# Designing a nanobody against a fungal ketoreductase domain protein

The target is a ketoreductase (KR) domain-containing protein from the Eurotiomycetidae, and the sequence used here may represent only one domain of it.

Target sequence: MGGTEDGRKSVLITGCSPGGIGNSLAREFHRNGLRVFATARDAKTIEDLASIGVETLSLTVDDEKSVRQCFEDIKGKLGEKGLDYLVNNA

The binder is a nanobody, numbered sequentially along its chain rather than by an antibody scheme.

Starting nanobody: EVQLVESGGGQVETGGSLRLSCQASGSTFSKYIMAWFRQRPGKEREFVATISEKGDTTTYGSSVKGRFTISRDNAKSTVYLQMNSLKPEDTAVYYCYALSRFSQSWGQGTQVTVSS

Predicted starting complex, target first:
């Protein structure tokens, strides 16, 4: 039962550090009703996104274990719905 | 991958109207969420409007809500931005943006200049 109570389409955005286009996309997709998973190497650097309700995760895109863990975490949150969109910005 | 070409930009007086078009090619258009962004002089790129794949859900940035309308014609692979009641602060390069499952694309932009 790890799914959302609405039918929001989901998006994972990599490279969401403040000042970059990934951060902007995360904010706007969130405001537009998408379920946004925003990542940075250290999620503490994107607390601005977390403060508005964006779901944040740490992801080091060139570390296979980090990538696997991040997708397993997201899979657990989405359940059988799966990820609808990926923005590979990092 | 989808290629996007914006058109319809130009110079218009305050209070005027313009309609921007964005033609998509190279992929199945109906799979894309479409959006418009703009970049005002000296500012970062900011959100203007988005429209769902089927066109049944639209959202707008607060500064354009009630004045701008996004629409799409999937048969023509085109997204539109109708801009009414234009103000000098709407002067910007307007960019078309497309997002599908694993692909995103930006257009090269069209200039809109609103004069006093």

The site on the target includes a helix carrying Ile21, Leu25, Glu28, Phe29, Arg31 and Asn32, a strand running from Tyr85 to Asn88, and the loop residues Lys9, Leu34 and Leu83. The nanobody's framework and CDR2 lie against the helix, while CDR3 reaches along the strand.

All structures and changes in binding described here come from computation, not experiment. Each variant is built on the reference, the best design so far, and compared with it. The starting nanobody is the initial reference.

## 1. T59L/S100K

This pair is predicted to impair binding. In the reference, CDR2 residue Thr59 packs against the target's Asn32 and hydrogen-bonds to it, while CDR3 residue Ser100 only grazes Tyr85. Leucine cannot make that side-chain bond, and lysine adds length and charge. The variant has no reliable modelled pose, and either mutation could be responsible.

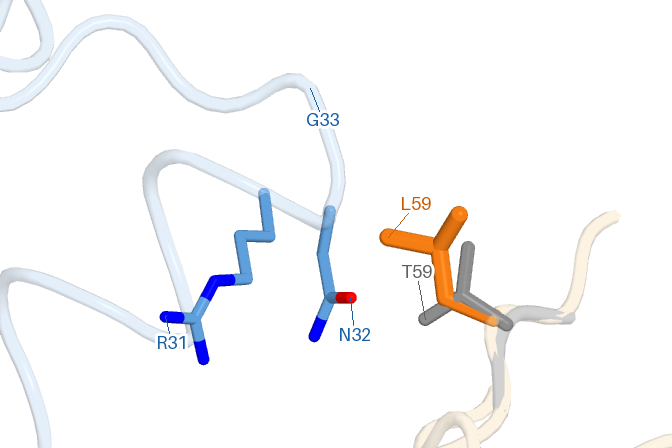
T59L, overlaid on the reference pose near target Arg31 and Asn32, with the old side chain gray, the new one orange and target residues blue. The close-ups each come from a single predicted structure, whose polar contacts are dashed; the text goes by what most predictions agree on, which may be fewer bonds.

## 2. F102Y

F102Y is predicted to be harmless, with no real gain either. Phe102 in CDR3 packs against the target's Leu86, whereas the tyrosine finds no stable contact, and the binder's Thr59 also stops packing on Asn32. These contacts seem dispensable in this setting. The reference stays as it is.

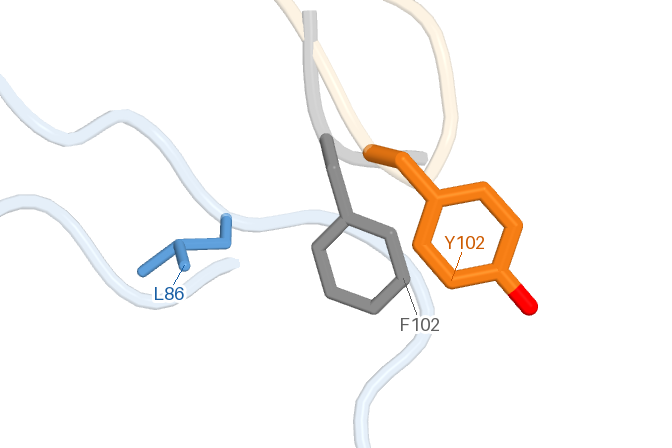
F102Y beside target Leu86.

## 3. T57S/Y97F/F102Y

The calculation disfavors this combination. CDR3 residue Tyr97 rests on the target's Leu25 and Phe29, and Thr57 in CDR2 has no steady partner. The model cannot place the variant with confidence. Since F102Y alone is tolerated, suspicion falls on the other mutations or on their combined effect.

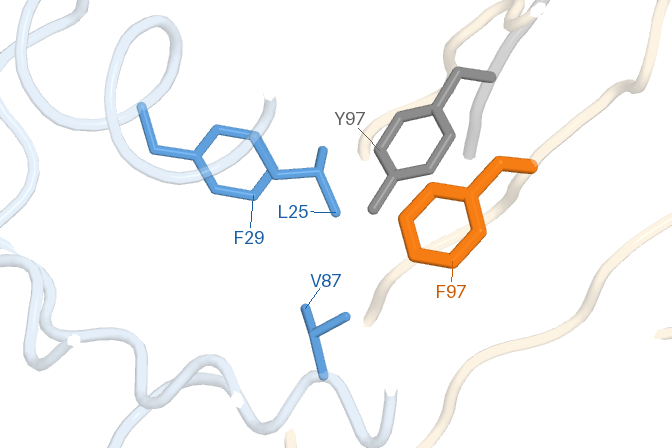
Y97F with target Leu25, Phe29 and Val87.

## 4. T59K/S103N

These mutations are expected to reduce affinity. Lysine replaces the compact threonine that bonds to the target's Asn32, bringing a positive charge near Arg31. Ser103 in CDR3 only brushes Leu86. Position 59 has more to lose, but with no dependable pose and two changes, the cause stays open.

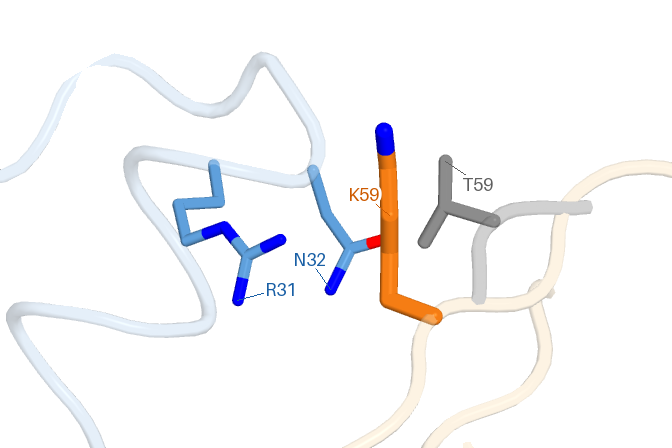
T59K near target Arg31 and Asn32.

## 5. L99A

L99A is predicted to be harmful. Leu99 in CDR3 sits against the target's Phe29, Tyr85 and Val87, a hydrophobic patch spanning helix and strand. With alanine, no convincing complex emerges. A lone methyl group is probably too small to cover this patch.

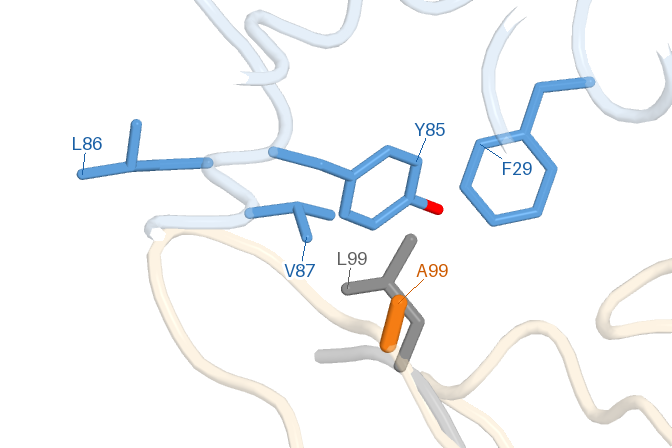
L99A facing target Phe29, Tyr85 and Val87.

## 6. E53I/R101L/F102M

Binding is predicted to suffer with these three mutations. Glu53 in CDR2 forms a salt bridge with the target's Lys9 and a hydrogen bond with Tyr85. Arg101 in CDR3 bonds to the backbone of Leu83 and pairs backbone to backbone with Leu86, on which Phe102 packs. The hydrophobic replacements cannot supply the polar side-chain interactions, though the uncertain pose prevents assigning blame.

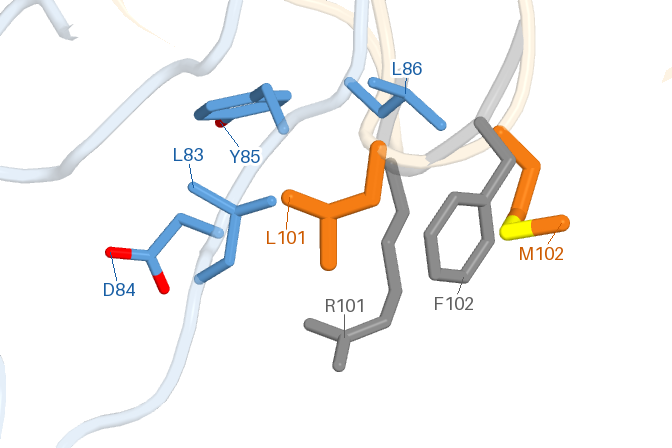
R101L/F102M, overlaid on the reference pose along target Leu83 to Leu86.

## 7. Y97R/S100R

The double arginine variant is disfavored by the calculation. It swaps the ring that covers the target's Leu25 and Phe29 for a charged group, and puts another charge where Ser100 skims Tyr85. No trustworthy pose results. Burying charge against a nonpolar surface is a plausible cost.

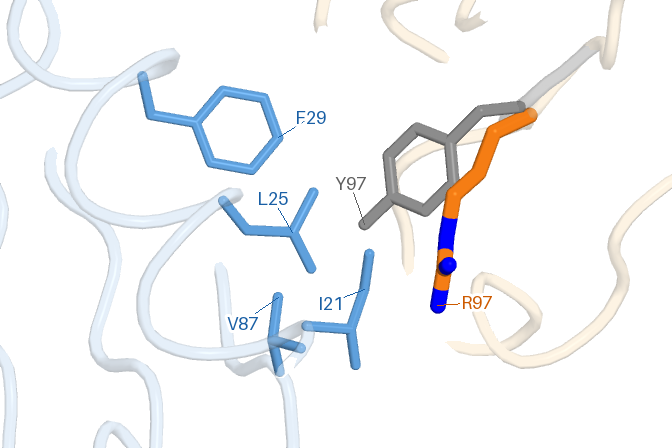
Y97R, overlaid on the reference pose near target Leu25, Phe29 and Val87.

## 8. E53Q/T59H/S103Y

This set is expected to lower affinity. Glutamine lacks the charge that pairs Glu53 with the target's Lys9, histidine puts a ring where Thr59 meets Asn32, and tyrosine greatly enlarges Ser103 beside Leu86. The binding mode becomes uncertain, and the three effects cannot be separated.

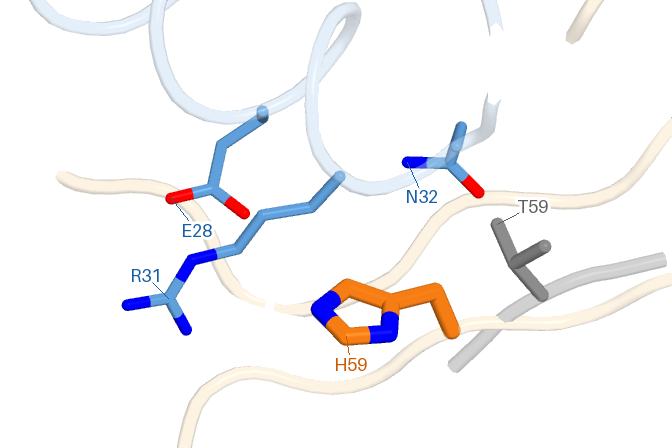
T59H with target Glu28, Arg31 and Asn32.

## 9. T59P/L99W/S100D

Together these are predicted to impair binding. Proline removes the hydroxyl beside the target's Asn32 and constrains the backbone. Tryptophan may be too bulky for the space among Phe29, Tyr85 and Val87, and aspartate adds a charge next door. Without a credible pose, each explanation remains a guess.

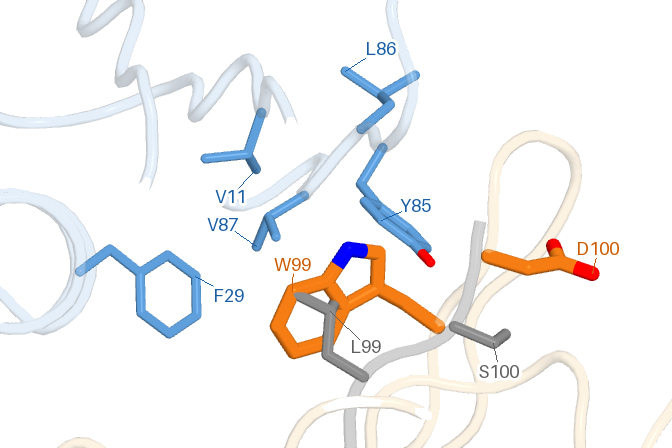
L99W/S100D near target Phe29 and Tyr85 to Val87.

## 10. M34L/L99V/F102Y

This variant is expected to enhance affinity greatly, and it becomes the reference. Val99 keeps leucine's contacts with the target's Phe29, Tyr85 and Val87. Tyr102 only grazes Leu86, and position 34 in CDR1 has no steady target contact before or after.

Other binder residues adjust. The Lys31 backbone now bonds to Tyr85, Ile33 gains packing on Phe29, and Phe37 reaches Ile21. Glu53 loses its bond to Tyr85, and Thr59 bonds to Glu28 instead of Asn32. The shorter valine may let the surfaces settle together, while Leu34 may act within the nanobody, but neither is tested alone.

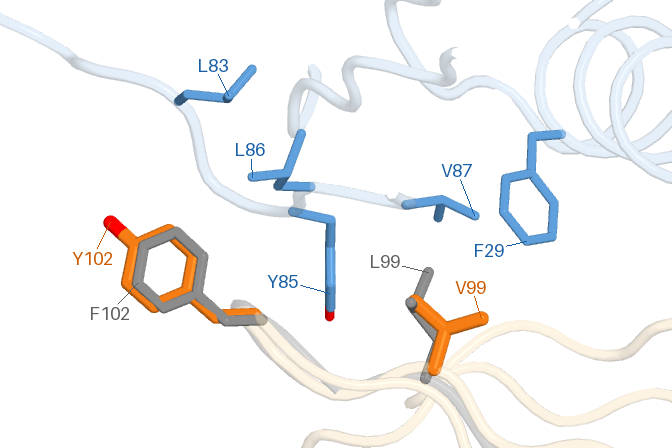
L99V/F102Y with target Phe29, Leu83 and Tyr85 to Val87.

## 11. T59D/S100M/R101Y

These mutations are predicted to be very harmful. The nanobody adopts a different pose. Thr59 had bonded to the target's Glu28 and packed on Arg31 and Asn32, but Asp59 only skims Gly19 and Ser24, perhaps repelled by Glu28. Met100 brushes Phe29 rather than Tyr85. Tyr101 packs on Phe29, Leu34 and Tyr85, giving up arginine's backbone pairing with Leu86 and its bond to Leu83. The new packing does not appear to compensate.

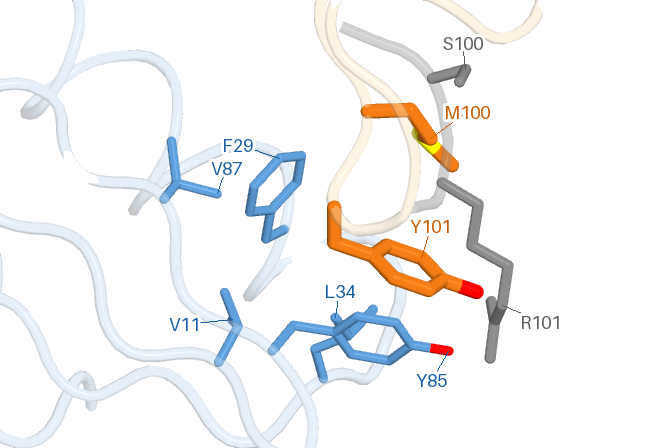
R101Y/S100M near target Phe29, Leu34 and Tyr85, with the old binder overlaid on the new pose.

## 12. Y97F

On its own, Y97F is strongly disfavored by the calculation. Both rings pack on the target's Leu25, so the local contacts do not explain the result. Elsewhere, hydrogen bonds disappear between binder Lys31 and Tyr85, Thr57 and Asn32, and Arg101 and Leu86, although Glu53 regains Tyr85 and Gln104 packs on Asn88. The tyrosine hydroxyl may help hold the binder in position indirectly.

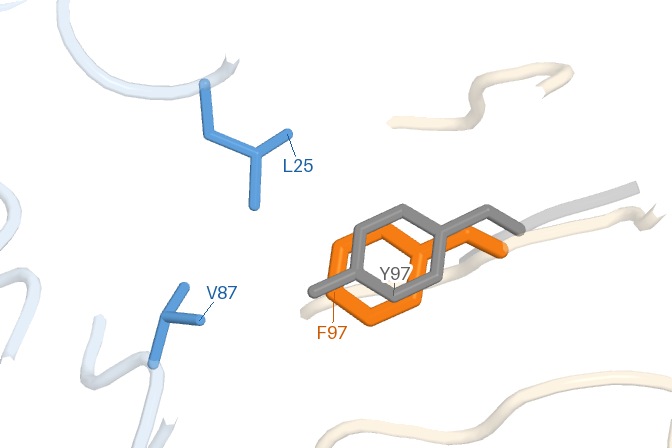
Y97F beside target Leu25 and Val87.

## 13. S52K/Y97F

A large drop in affinity is expected for this pair. Ser52 in CDR2 barely reaches the target's Asn32, whereas lysine bonds to its backbone and packs on it and on Leu34. Phe97 still meets Leu25. Binder residues Lys31 and Thr57 again lose their hydrogen bonds, and Thr59 switches from Glu28 to Asn32. Y97F alone could account for the outcome, so we learn only that lysine does not rescue it.

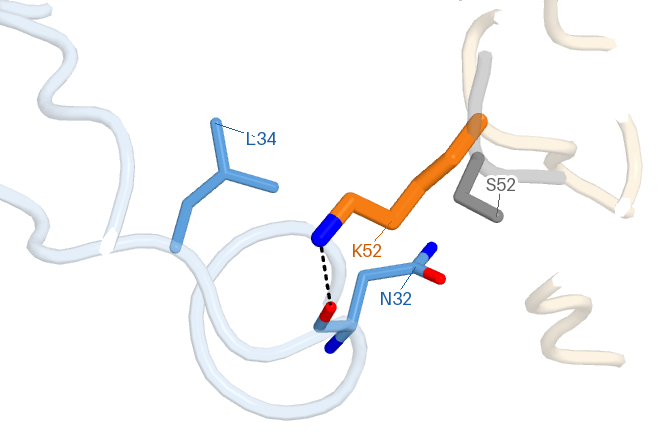
S52K with target Asn32 and Leu34.

## 14. I33D

I33D is predicted to impair binding severely. Ile33 in CDR1 lies against the target's Phe29 and Tyr85, and with aspartate the model finds no secure placement. A carboxylate here would probably shed water without gaining a charged partner, while also giving up hydrophobic packing.

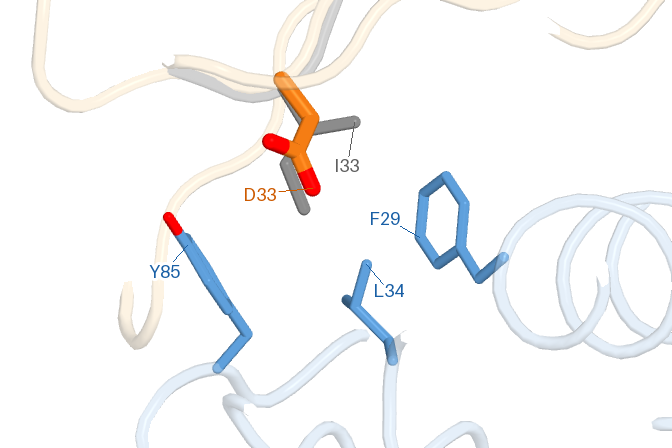
I33D, overlaid on the reference pose near target Phe29, Leu34 and Tyr85.

## 15. T57S

T57S is predicted to improve binding and is carried into the reference. Thr57 hydrogen-bonds to the backbone of the target's Asn32, while serine bonds to that residue's side chain. Dropping the methyl group may free the hydroxyl to take a better orientation. The same mutation appears in the disfavored variant 3, a reminder that a combination says little about each member.

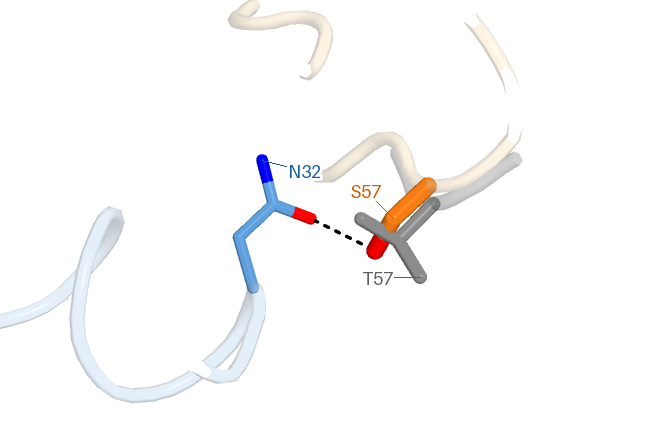
T57S beside target Asn32.

## 16. S52T/S100H

The calculation favors this pair, which joins the reference. Thr52 packs on the target's Asn32, which serine only brushed, while His100 makes just a glancing contact with Tyr85. The binder's Ser57 now packs on Asn32 too, and Tyr102 packs on Tyr85 and bonds to the Leu83 backbone. A closer fit at both places may explain the gain, though neither mutation is isolated. The salt bridge from Glu53 to Lys9 is lost, suggesting it is not essential.

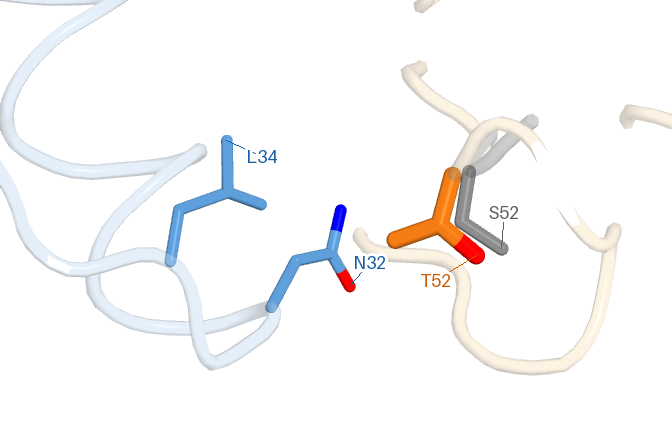
S52T near target Asn32 and Leu34.

## 17. I51L/Y102L/S103D

This combination is expected to reduce affinity sharply. Leu102 retains packing on the target's Leu86 but loses tyrosine's contact with Tyr85 and its bond to Leu83. Leu51 in CDR2 and Asp103 lose light contacts with Asn32 and Leu86, respectively. Restored bonds from binder Glu53 to Tyr85 and Thr59 to Asn32 do not offset this. Losing the tyrosine is a plausible cause, but not a proven one.

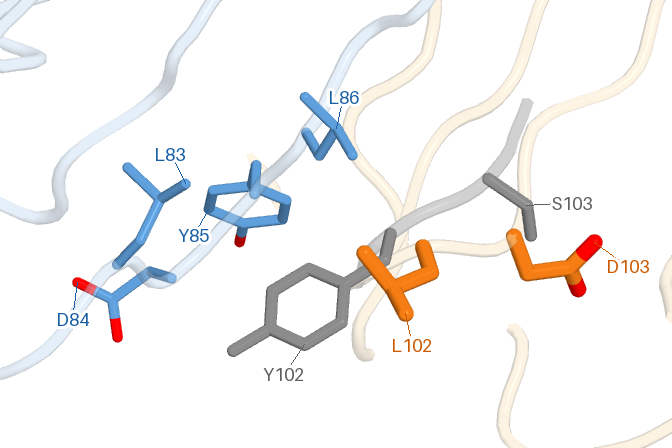
Y102L/S103D along target Leu83 to Leu86.

## 18. E53R/S57T/R101G

These changes are predicted to be very harmful, leaving no well-defined complex. Arg53 brings a positive charge near the target's Lys9, and S57T undoes the favored change at Asn32. Glycine could still pair with the Leu86 backbone as Arg101 does, but its flexibility may loosen CDR3. All three could contribute.

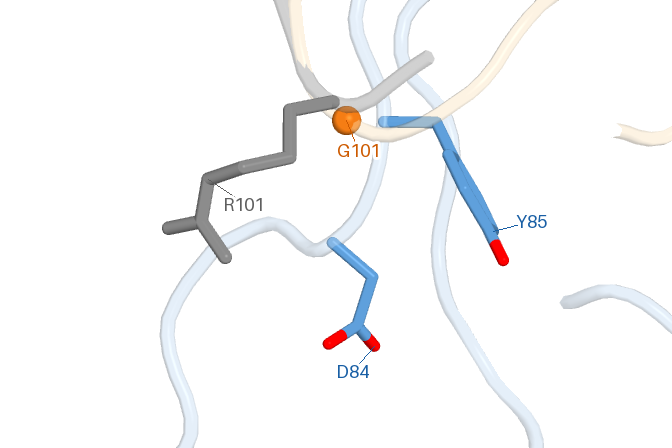
R101G near target Asp84 and Tyr85.

## 19. I33Q/T58M

The calculation strongly disfavors this variant. Glutamine puts a polar amide where Ile33 packs on the target's Phe29 and Tyr85. Thr58 in CDR2 bonds to Asn32 through its backbone, which methionine could in principle also do. The pose is unreliable and the mutations are not separated, but the result agrees with I33D in suggesting that position 33 should stay hydrophobic.

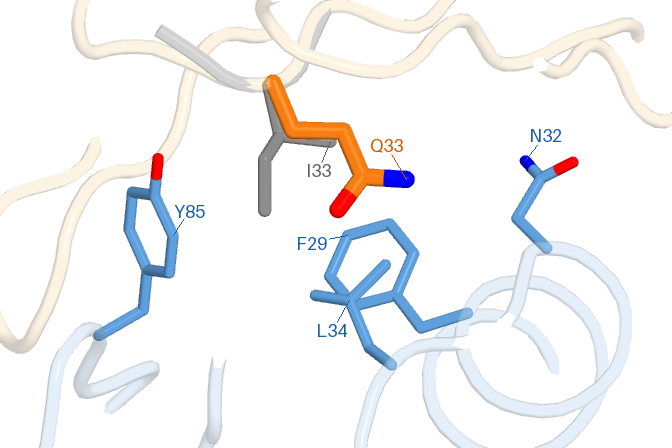
I33Q, overlaid on the reference pose near target Phe29, Asn32 and Tyr85.

## What the predictions favor

The best design is variant 16, which carries M34L/S52T/T57S/L99V/S100H/F102Y. It has a confidently modelled interface and is predicted to bind far better than the starting nanobody.

Final nanobody: EVQLVESGGGQVETGGSLRLSCQASGSTFSKYILAWFRQRPGKEREFVATITEKGDSTTYGSSVKGRFTISRDNAKSTVYLQMNSLKPEDTAVYYCYAVHRYSQSWGQGTQVTVSS

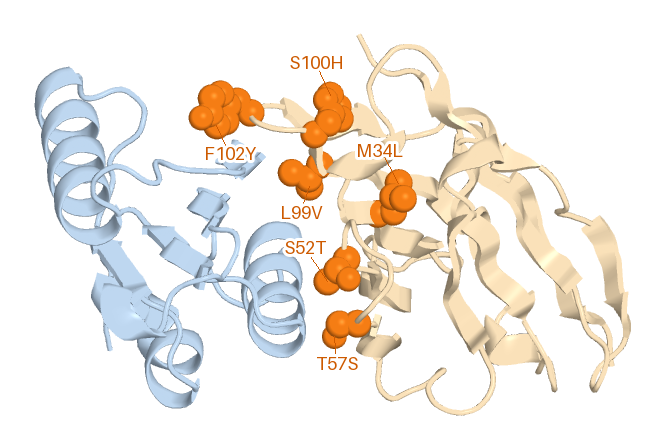
The final complex, with the target pale blue, the binder pale orange and side chains that differ from the start shown as orange spheres.

The predictions favor medium-sized hydrophobic side chains over the target's Phe29, Tyr85 and Val87, supplied by binder Ile33 and Val99. Tyr97 covers Leu25 and is preferred with its hydroxyl intact. Framework residues Phe37, Arg45, Phe47 and Trp106 pack along the helix from Ile21 to Glu28, though none is varied here.

Around the target's Asn32 and Glu28, the favored CDR2 uses small hydroxyl-bearing residues: Thr52, Ser57, Thr58 and Thr59. Along the strand, it is backbone pairing from binder Arg101 to Leu86 that persists, joined by Tyr102 against Leu83, Tyr85 and Leu86, and by a bond from Gln104 to the Asn88 backbone.

The clearest things to avoid, according to the calculation, are a charge at binder position 33, alanine at 99 and phenylalanine at 97. Every variant replacing Thr59 or Arg101 is also disfavored, although always with other mutations present. Overall, the predictions favor modest changes in side-chain size and shape that preserve the hydrophobic center and the hydrogen bonds around it.